# Nanobody design against a Spirochaetota PC4 C-terminal domain protein

The target is a transcriptional coactivator p15 (PC4) C-terminal domain-containing protein from Spirochaetota, possibly just one domain of it.

Target sequence: MENSQLLGKIGIDENDSQGIKEPIFITLSEFKNYKYLDIRKHYNDNGEWKPTKKGVTMNISQIDDLFEIVKNNREIIENWFKK

Starting nanobody, numbered sequentially along the chain: QVQLVESGGGLVQAGGSLRLSCAASGRNFNDHPMGWFRQAPGKEREIVGAIAGGIPQTYYADSVRGRVTISRDYAQNTVYLQMNSLKPEDTAVYYCAADREPGPILYYRAEDYDYWGQGTQVTVSS

Structure prediction before any mutation:
């Protein structure tokens, strides 16, 4: 029974010289009729990616809010990282 | 307030069987990931197996695969570890662990679990 769908991985590069050990997986999942987006660090165990407890789940409303916050504050975020 | 209490340990001859129980109280853990770990003297605690919250998905370490089964009694808020074909190498203190958060996820590392029982000794003689 597969109630999950991997949408993407953040911090994985096929030519990975960056040394990222816990990339973030973005997964659609369902539990007890709750559908959610899972944003979660994973680690590699002998070629198999396994989840950590470092993650959050979001419903569609929370996803929309996150998108708007990041979009509306893009300049602030960019300036933060230039410091 | 939350307690996990292991029972069913003891002395058994090689080739024998034991069923360990982990009775949970203070909160219902039927929907929470749970795991069985063991620690032999001088060794780090290692996973034996795990069960996801709310679904019958399980994981077993290679060293015990085919010899152990994890199951739940939902009515009694209890998880079992059935161990068969026991070997002297299985001698250890066995611990039950639970995740604070519910979810249909398997966790594999001791650091992934929040609540722990006191352990029960299993000794396998040859």
């Amino acid at each position: 029974m597969e109630n999950s769908q991997l949408l993407g991985k953040i911090g994985i590069d096929e030519n990975d010289s960056q040394g990222i050990k816990e990339p973030i997986f973005i997964t659609l999942s369902e539990f007890k009729n709750y559908k959610y987006l899972d944003i979660r660090k994973h680690y590699n165990d002998n070629g198999e990616w396994k989840p950590t407890k470092k993650g959050v789940t979001m419903n569609i409303s929370q996803i929309d809010d996150l998108f708007e916050i990041v979009k509306n504050n893009r300049e602030i975020i960019e300036n933060w990282f230039k410091k | 307030q939350v307690q996990l209490v292991e029972s069913g340990g003891g002395l058994v001859q090689a080739g024998g069987s034991l069923r360990l129980s982990c009775a949970a109280s203070g909160r219902n853990f039927n929907d929470h990931p749970m795991g069985w770990f063991r620690q032999a003297p001088g060794k780090e605690r290692e996973i034996v197996g795990a069960i996801a919250g709310g679904i019958p998905q399980t994981y077993y370490a290679d060293s015990v695969r085919g010899r152990v089964t994890i199951s739940r009694d939902y009515a009694q808020n209890t998880v079992y570890l059935q161990m068969n074909s026991l070997k002297p190498e299985d001698t250890a203190v066995y611990y039950c662990a639970a995740d604070r958060e519910p979810g249909p996820i398997l966790y594999y590392r001791a650091e992934d679990y929040d609540y722990w029982g006191q352990g029960t000794q299993v000794t396998v003689s040859s």

Every structure and binding outcome here is computed, and none comes from a measurement.

## 1. P104→R

The starting nanobody has no reliable modelled pose, so P104 in its CDR3 has no assignable partner. As far as binding the target goes, P104→R is predicted to be detrimental. The pose remains uncertain. Losing proline may loosen the loop, but there are no contacts to support that reading.

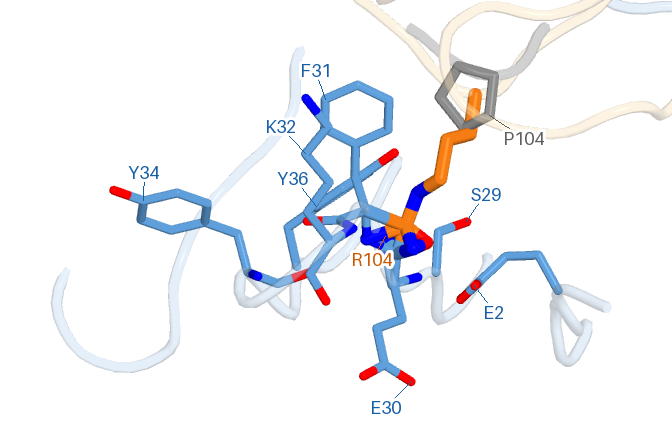
P104→R beside target S29, E30, F31 and K32, with the old side chain gray, the new one orange and target residues blue. In every panel, a dashed line is a polar contact in that particular model; some don't hold up in repeat predictions, and the text doesn't count them.

## 2. A110→P

The binder's A110, also in CDR3, likewise has no established partner. If A110→P were made, binding would probably be about the same. The proline makes no consistent contact with the target, which may be why it matters so little. The starting sequence remains the best design so far.

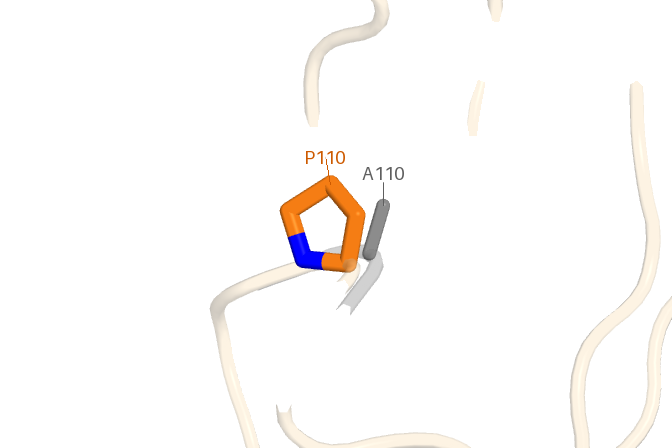
A110→P, with no target residue near enough to be drawn.

## 3. Y107→F

This substitution removes the hydroxyl from the binder's Y107, a CDR3 residue whose contacts are still undefined. Owing to Y107→F, the complex is expected to weaken. No dependable pose emerges. The result hints that an aromatic ring alone does not replace tyrosine here.

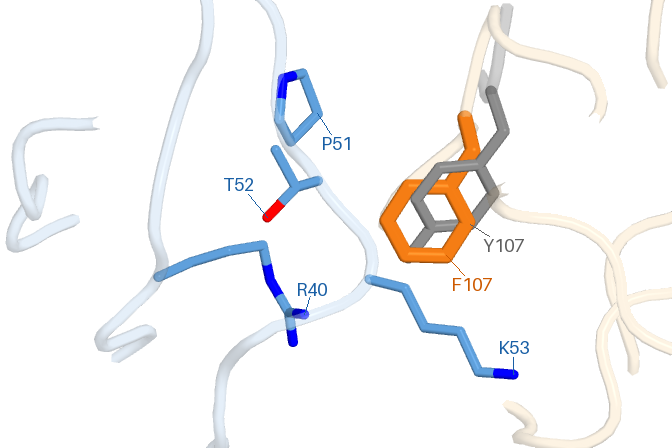
Y107→F near target R40, P51, T52 and K53.

## 4. R100→K and Y107→R

In CDR3, one positive side chain is exchanged for another and the tyrosine becomes positive too. Neither original residue has a defined contact. The predicted call on R100→K with Y107→R is worse. The binder still has no settled position, and the effects of the two substitutions cannot be separated.

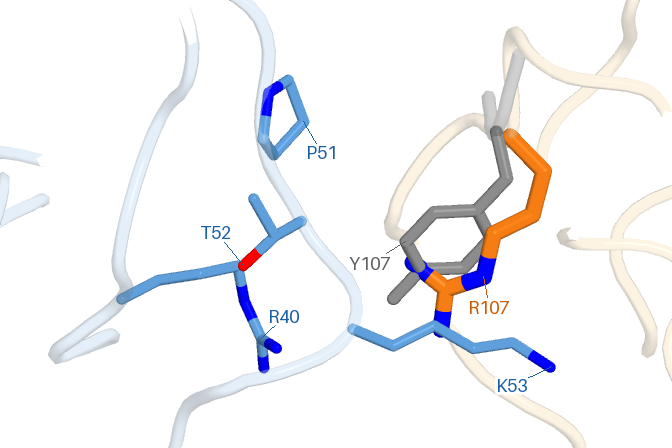
Y107→R near target R40, P51, T52 and K53.

## 5. Y107→T

Threonine keeps a hydroxyl at binder position 107, but on a short, branched side chain. The tyrosine's partners are still unknown. Predicted binding under Y107→T is impaired. The pose stays unresolved, though a hydroxyl without the ring appears to be no substitute either.

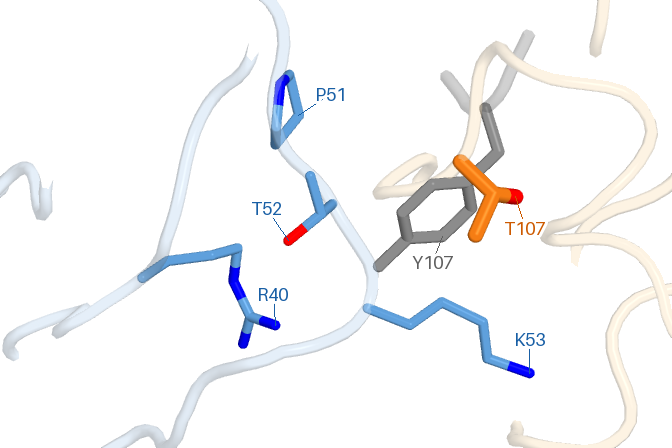
Y107→T near target R40, P51, T52 and K53.

## 6. G54→F and R109→F

Phenylalanine replaces the binder's G54 in CDR2 and R109 in CDR3, neither of which has a known partner. For binding the target, the pair is computed to be detrimental. The added hydrophobic surface brings no trustworthy pose, so contacts cannot explain the decline.

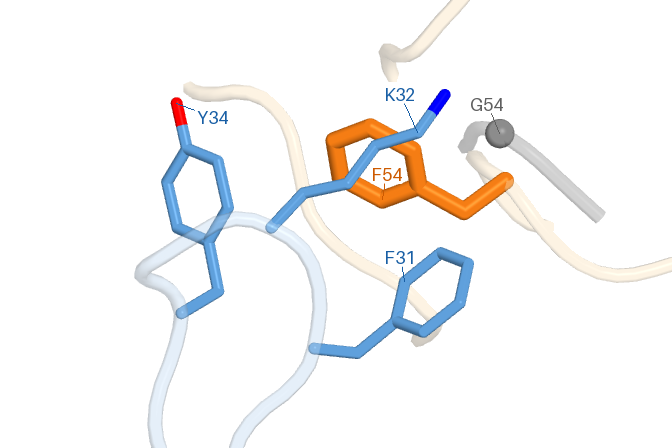
G54→F near target F31, K32 and Y34, with the old binder overlaid on the new pose.

## 7. G53→Q and D112→F

The binder's CDR2 gains a polar side chain at G53, and its CDR3 trades the acidic D112 for a ring. Neither old residue can be placed against the target. With G53→Q and D112→F made together, binding would probably be little changed. The pose is as uncertain as before, and none of the substitutions up to here is kept.

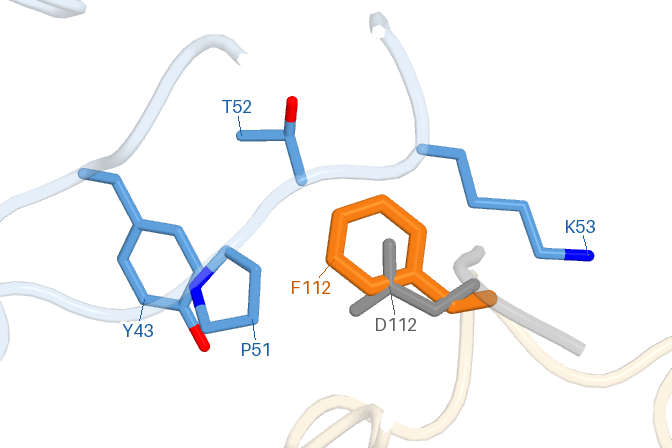
D112→F near target Y43, P51, T52 and K53.

## 8. Y59→N and Y108→H

Two binder tyrosines without defined contacts, Y59 in CDR2 and Y108 in CDR3, become smaller polar residues. Owing to Y59→N and Y108→H, the modelled complex strengthens greatly. This becomes the best design so far, and both substitutions carry forward.

The binder now takes a recognizable pose. H108 rests against target K50, while N59 only grazes that lysine. A ring can lie along the hydrocarbon part of a lysine, and less bulk nearby may help the loops settle. Neither substitution is tested alone, so the gain belongs to the pair.

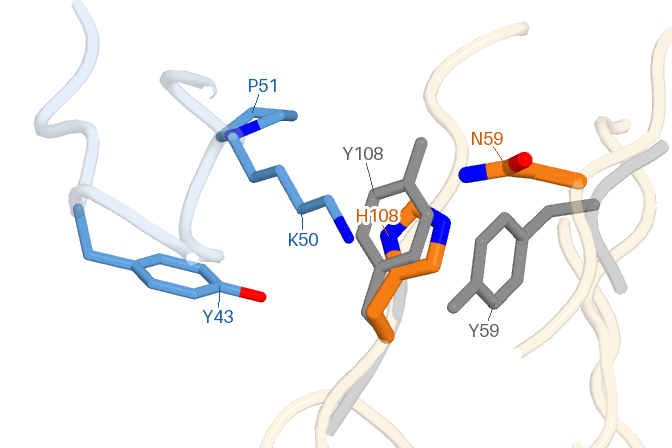
Y108→H and Y59→N with target Y43, K50 and P51.

## 9. P102→E

In the best design so far, P102 in CDR3 only brushes target F31. The predicted call on P102→E is better, and the substitution is kept.

E102 lies against F31 and forms a salt bridge with target K32. Glutamate probably suits this spot because its methylene groups can meet the ring while its carboxylate reaches the lysine. Elsewhere, binder E101 takes up a salt bridge with target K53 and binder D114 loses its own, so the change extends beyond one side chain.

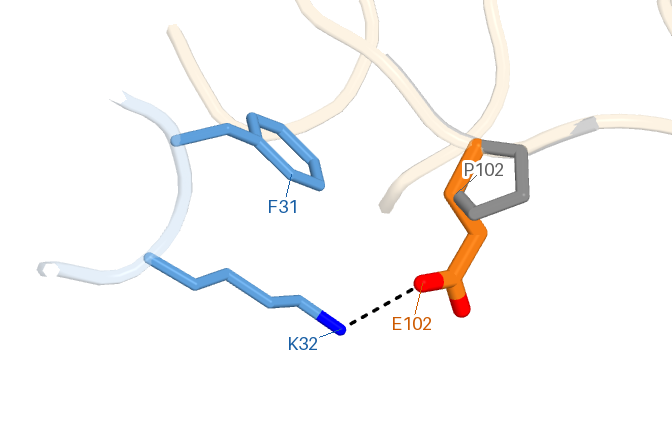
P102→E with target F31 and K32.

## 10. H108→Y and E111→K

This design restores tyrosine at binder position 108, where histidine rests on target K50. It also reverses the charge of E111, a CDR3 residue with no lasting target contact. Predicted binding under H108→Y and E111→K is improved, and both carry forward into the new best design so far.

Y108 still lies against K50, and K111 has no regular partner. Binder Y107 gains contact with target P51, while binder E101 loses its salt bridge to target K53. Closer aromatic packing may account for the gain, but an indirect effect of K111 is also possible. Histidine at 108 is evidently not needed to hold the modelled pose in this background.

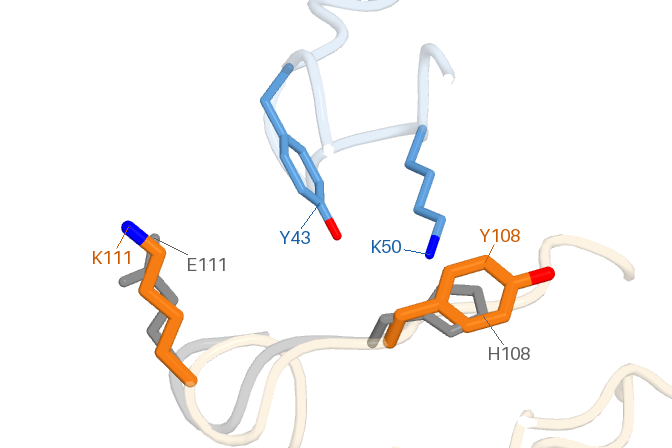
H108→Y and E111→K, shown with target Y43 and K50.

## 11. Y107→V

The binder's Y107 now lies across target P51, T52 and K53, where a strand runs into a loop. As far as binding goes, Y107→V is predicted to be severely detrimental. The binder no longer has a reliable pose. Valine is hydrophobic, but probably too short to cover the stretch that tyrosine spans.

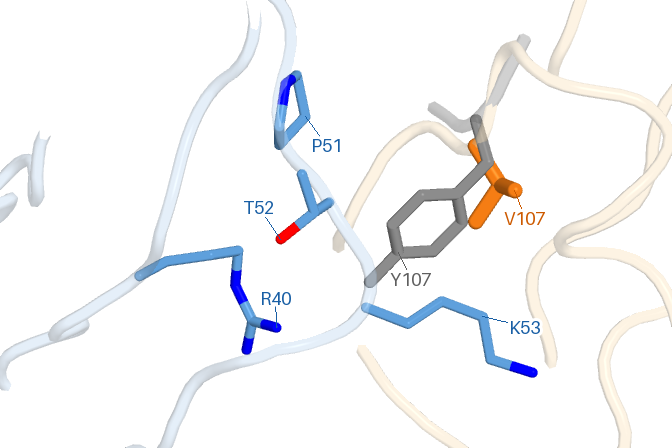
Y107→V with target R40, P51, T52 and K53.

## 12. Y107→E

Here an acid replaces the binder tyrosine that covers target P51, T52 and K53. If Y107→E were made, binding would probably be badly compromised. The pose again becomes uncertain. Although target K53 offers an opposite charge, glutamate apparently cannot make up for the broad, flat surface of tyrosine.

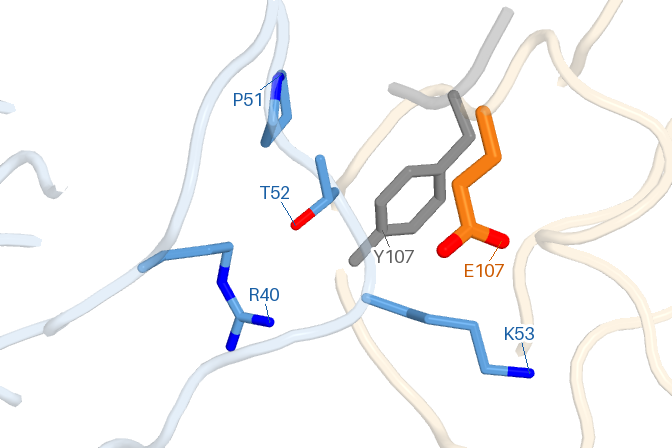
Y107→E with target R40, P51, T52 and K53.

## 13. G103→N and Y107→M

In CDR3, G103 lightly touches target F31, and Y107 sits on target P51, T52 and K53. Owing to G103→N and Y107→M, the complex is expected to weaken sharply. No credible pose remains. Losing tyrosine could be enough, given the other replacements at 107, but giving up a flexible glycine may also contribute.

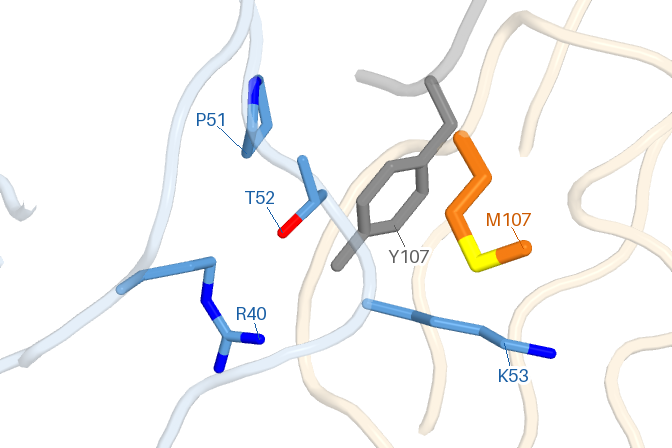
Y107→M with target R40, P51, T52 and K53.

## 14. G53→S and D99→E

Both substitutions lengthen a binder residue. G53 in CDR2 just reaches target F31, and D99 in CDR3 forms a salt bridge with target K53. The predicted call on G53→S with D99→E is much worse.

S53 now presses against F31, and E99 keeps the salt bridge while also lying against K53. However, binder Y107 loses contact with target P51. The extra bulk at either site may push CDR3 out of position, so that added local contact comes at the expense of the overall fit.

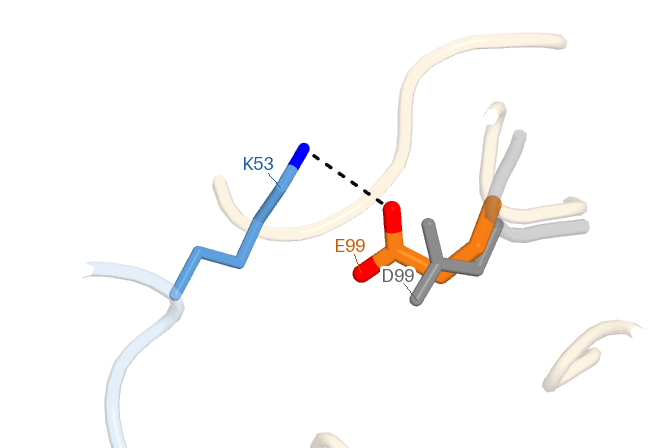
D99→E with target K53.

## 15. I105→R and Y108→M

In CDR3, I105 nestles against target R40 and P51, and Y108 rests on target K50. Modelled binding under I105→R and Y108→M is heavily impaired.

M108 still contacts K50. R105 touches R40 but no longer P51, and it brings like charges close together. The interface also rearranges: binder R109 forms a salt bridge with target E22, and binder D112 meets target T52 and hydrogen-bonds to the backbone of K53. Meanwhile, binder E102 loses its hold on target F31 and K32. Repulsion at R40 is a plausible cause, although the loss of the ring at 108 may share the blame.

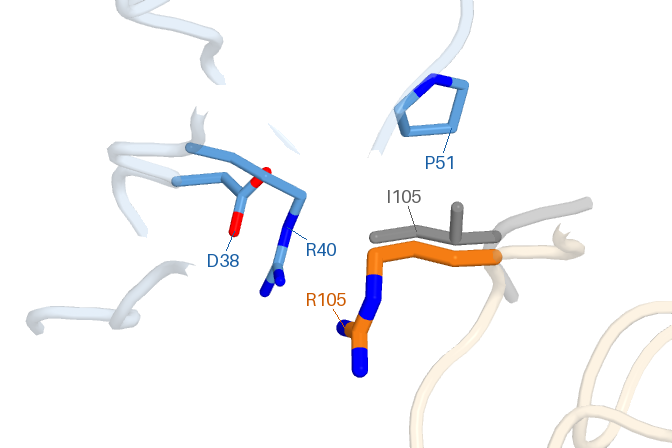
I105→R with target D38, R40 and P51.

## 16. Y108→E

An acid replaces the binder's Y108, which lies along target K50. For binding the target, Y108→E is computed to be detrimental.

E108 keeps the packing against K50 and adds a salt bridge to it, but also comes close to the negatively charged target D45. Binder Y107 again loses contact with target P51. Repulsion and poorer seating of the neighboring tyrosine probably outweigh the new ion pair.

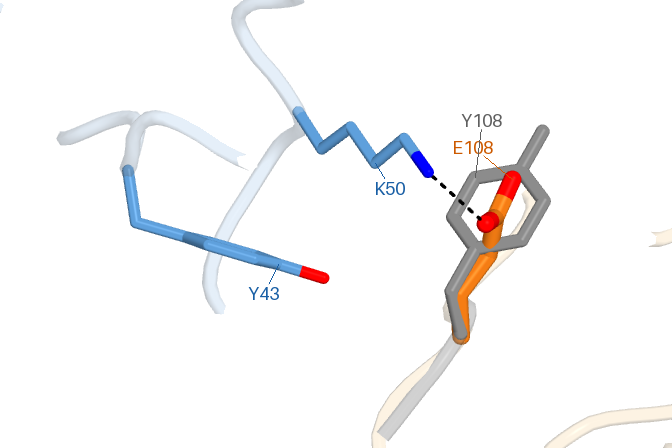
Y108→E with target Y43 and K50.

## The best design and what the target favors

Design 10 is the best overall. It differs from the start by Y59→N, P102→E and E111→K, with position 108 back at its original tyrosine. Its predicted binding is far better than that of the start, though the modelled interface is only moderately certain.

Final sequence: QVQLVESGGGLVQAGGSLRLSCAASGRNFNDHPMGWFRQAPGKEREIVGAIAGGIPQTNYADSVRGRVTISRDYAQNTVYLQMNSLKPEDTAVYYCAADREEGPILYYRAKDYDYWGQGTQVTVSS

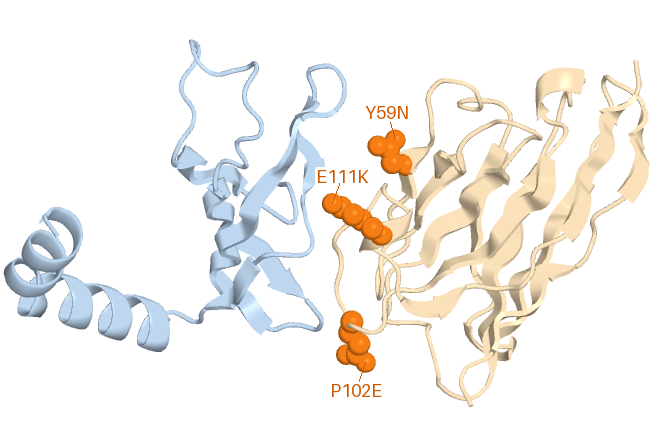
The final complex, with the target pale blue, the binder pale orange and side chains that differ from the start as orange spheres.

The predictions favor an interface carried mainly by CDR3, with acids facing target K32 and K53 and packing residues between them. Binder E102 and the CDR1 residue D31 each lie against target F31 and pair with K32, while binder P104 also rests on F31. At target K53, binder D99 supplies a salt bridge and D112 adds packing.

Tyrosine is favored at binder position 107, over target P51, T52 and K53. Every design that replaces it fares worse, including the phenylalanine variant of the starting sequence. Position 108 appears to suit an uncharged ring against target K50, and position 105 a hydrophobic side chain against target R40 and P51. Binder R109 completes the surface by resting on target Y43. N59 and K111 are worth retaining, although their individual roles are unresolved.

The predictions argue against an acid at binder position 108, near target D45. On the evidence of paired substitutions, they also disfavor a positive charge at 105, beside target R40, and enlarging binder G53 and D99 together. A new salt bridge is not expected to help if it displaces Y107 or E102 from their contacts.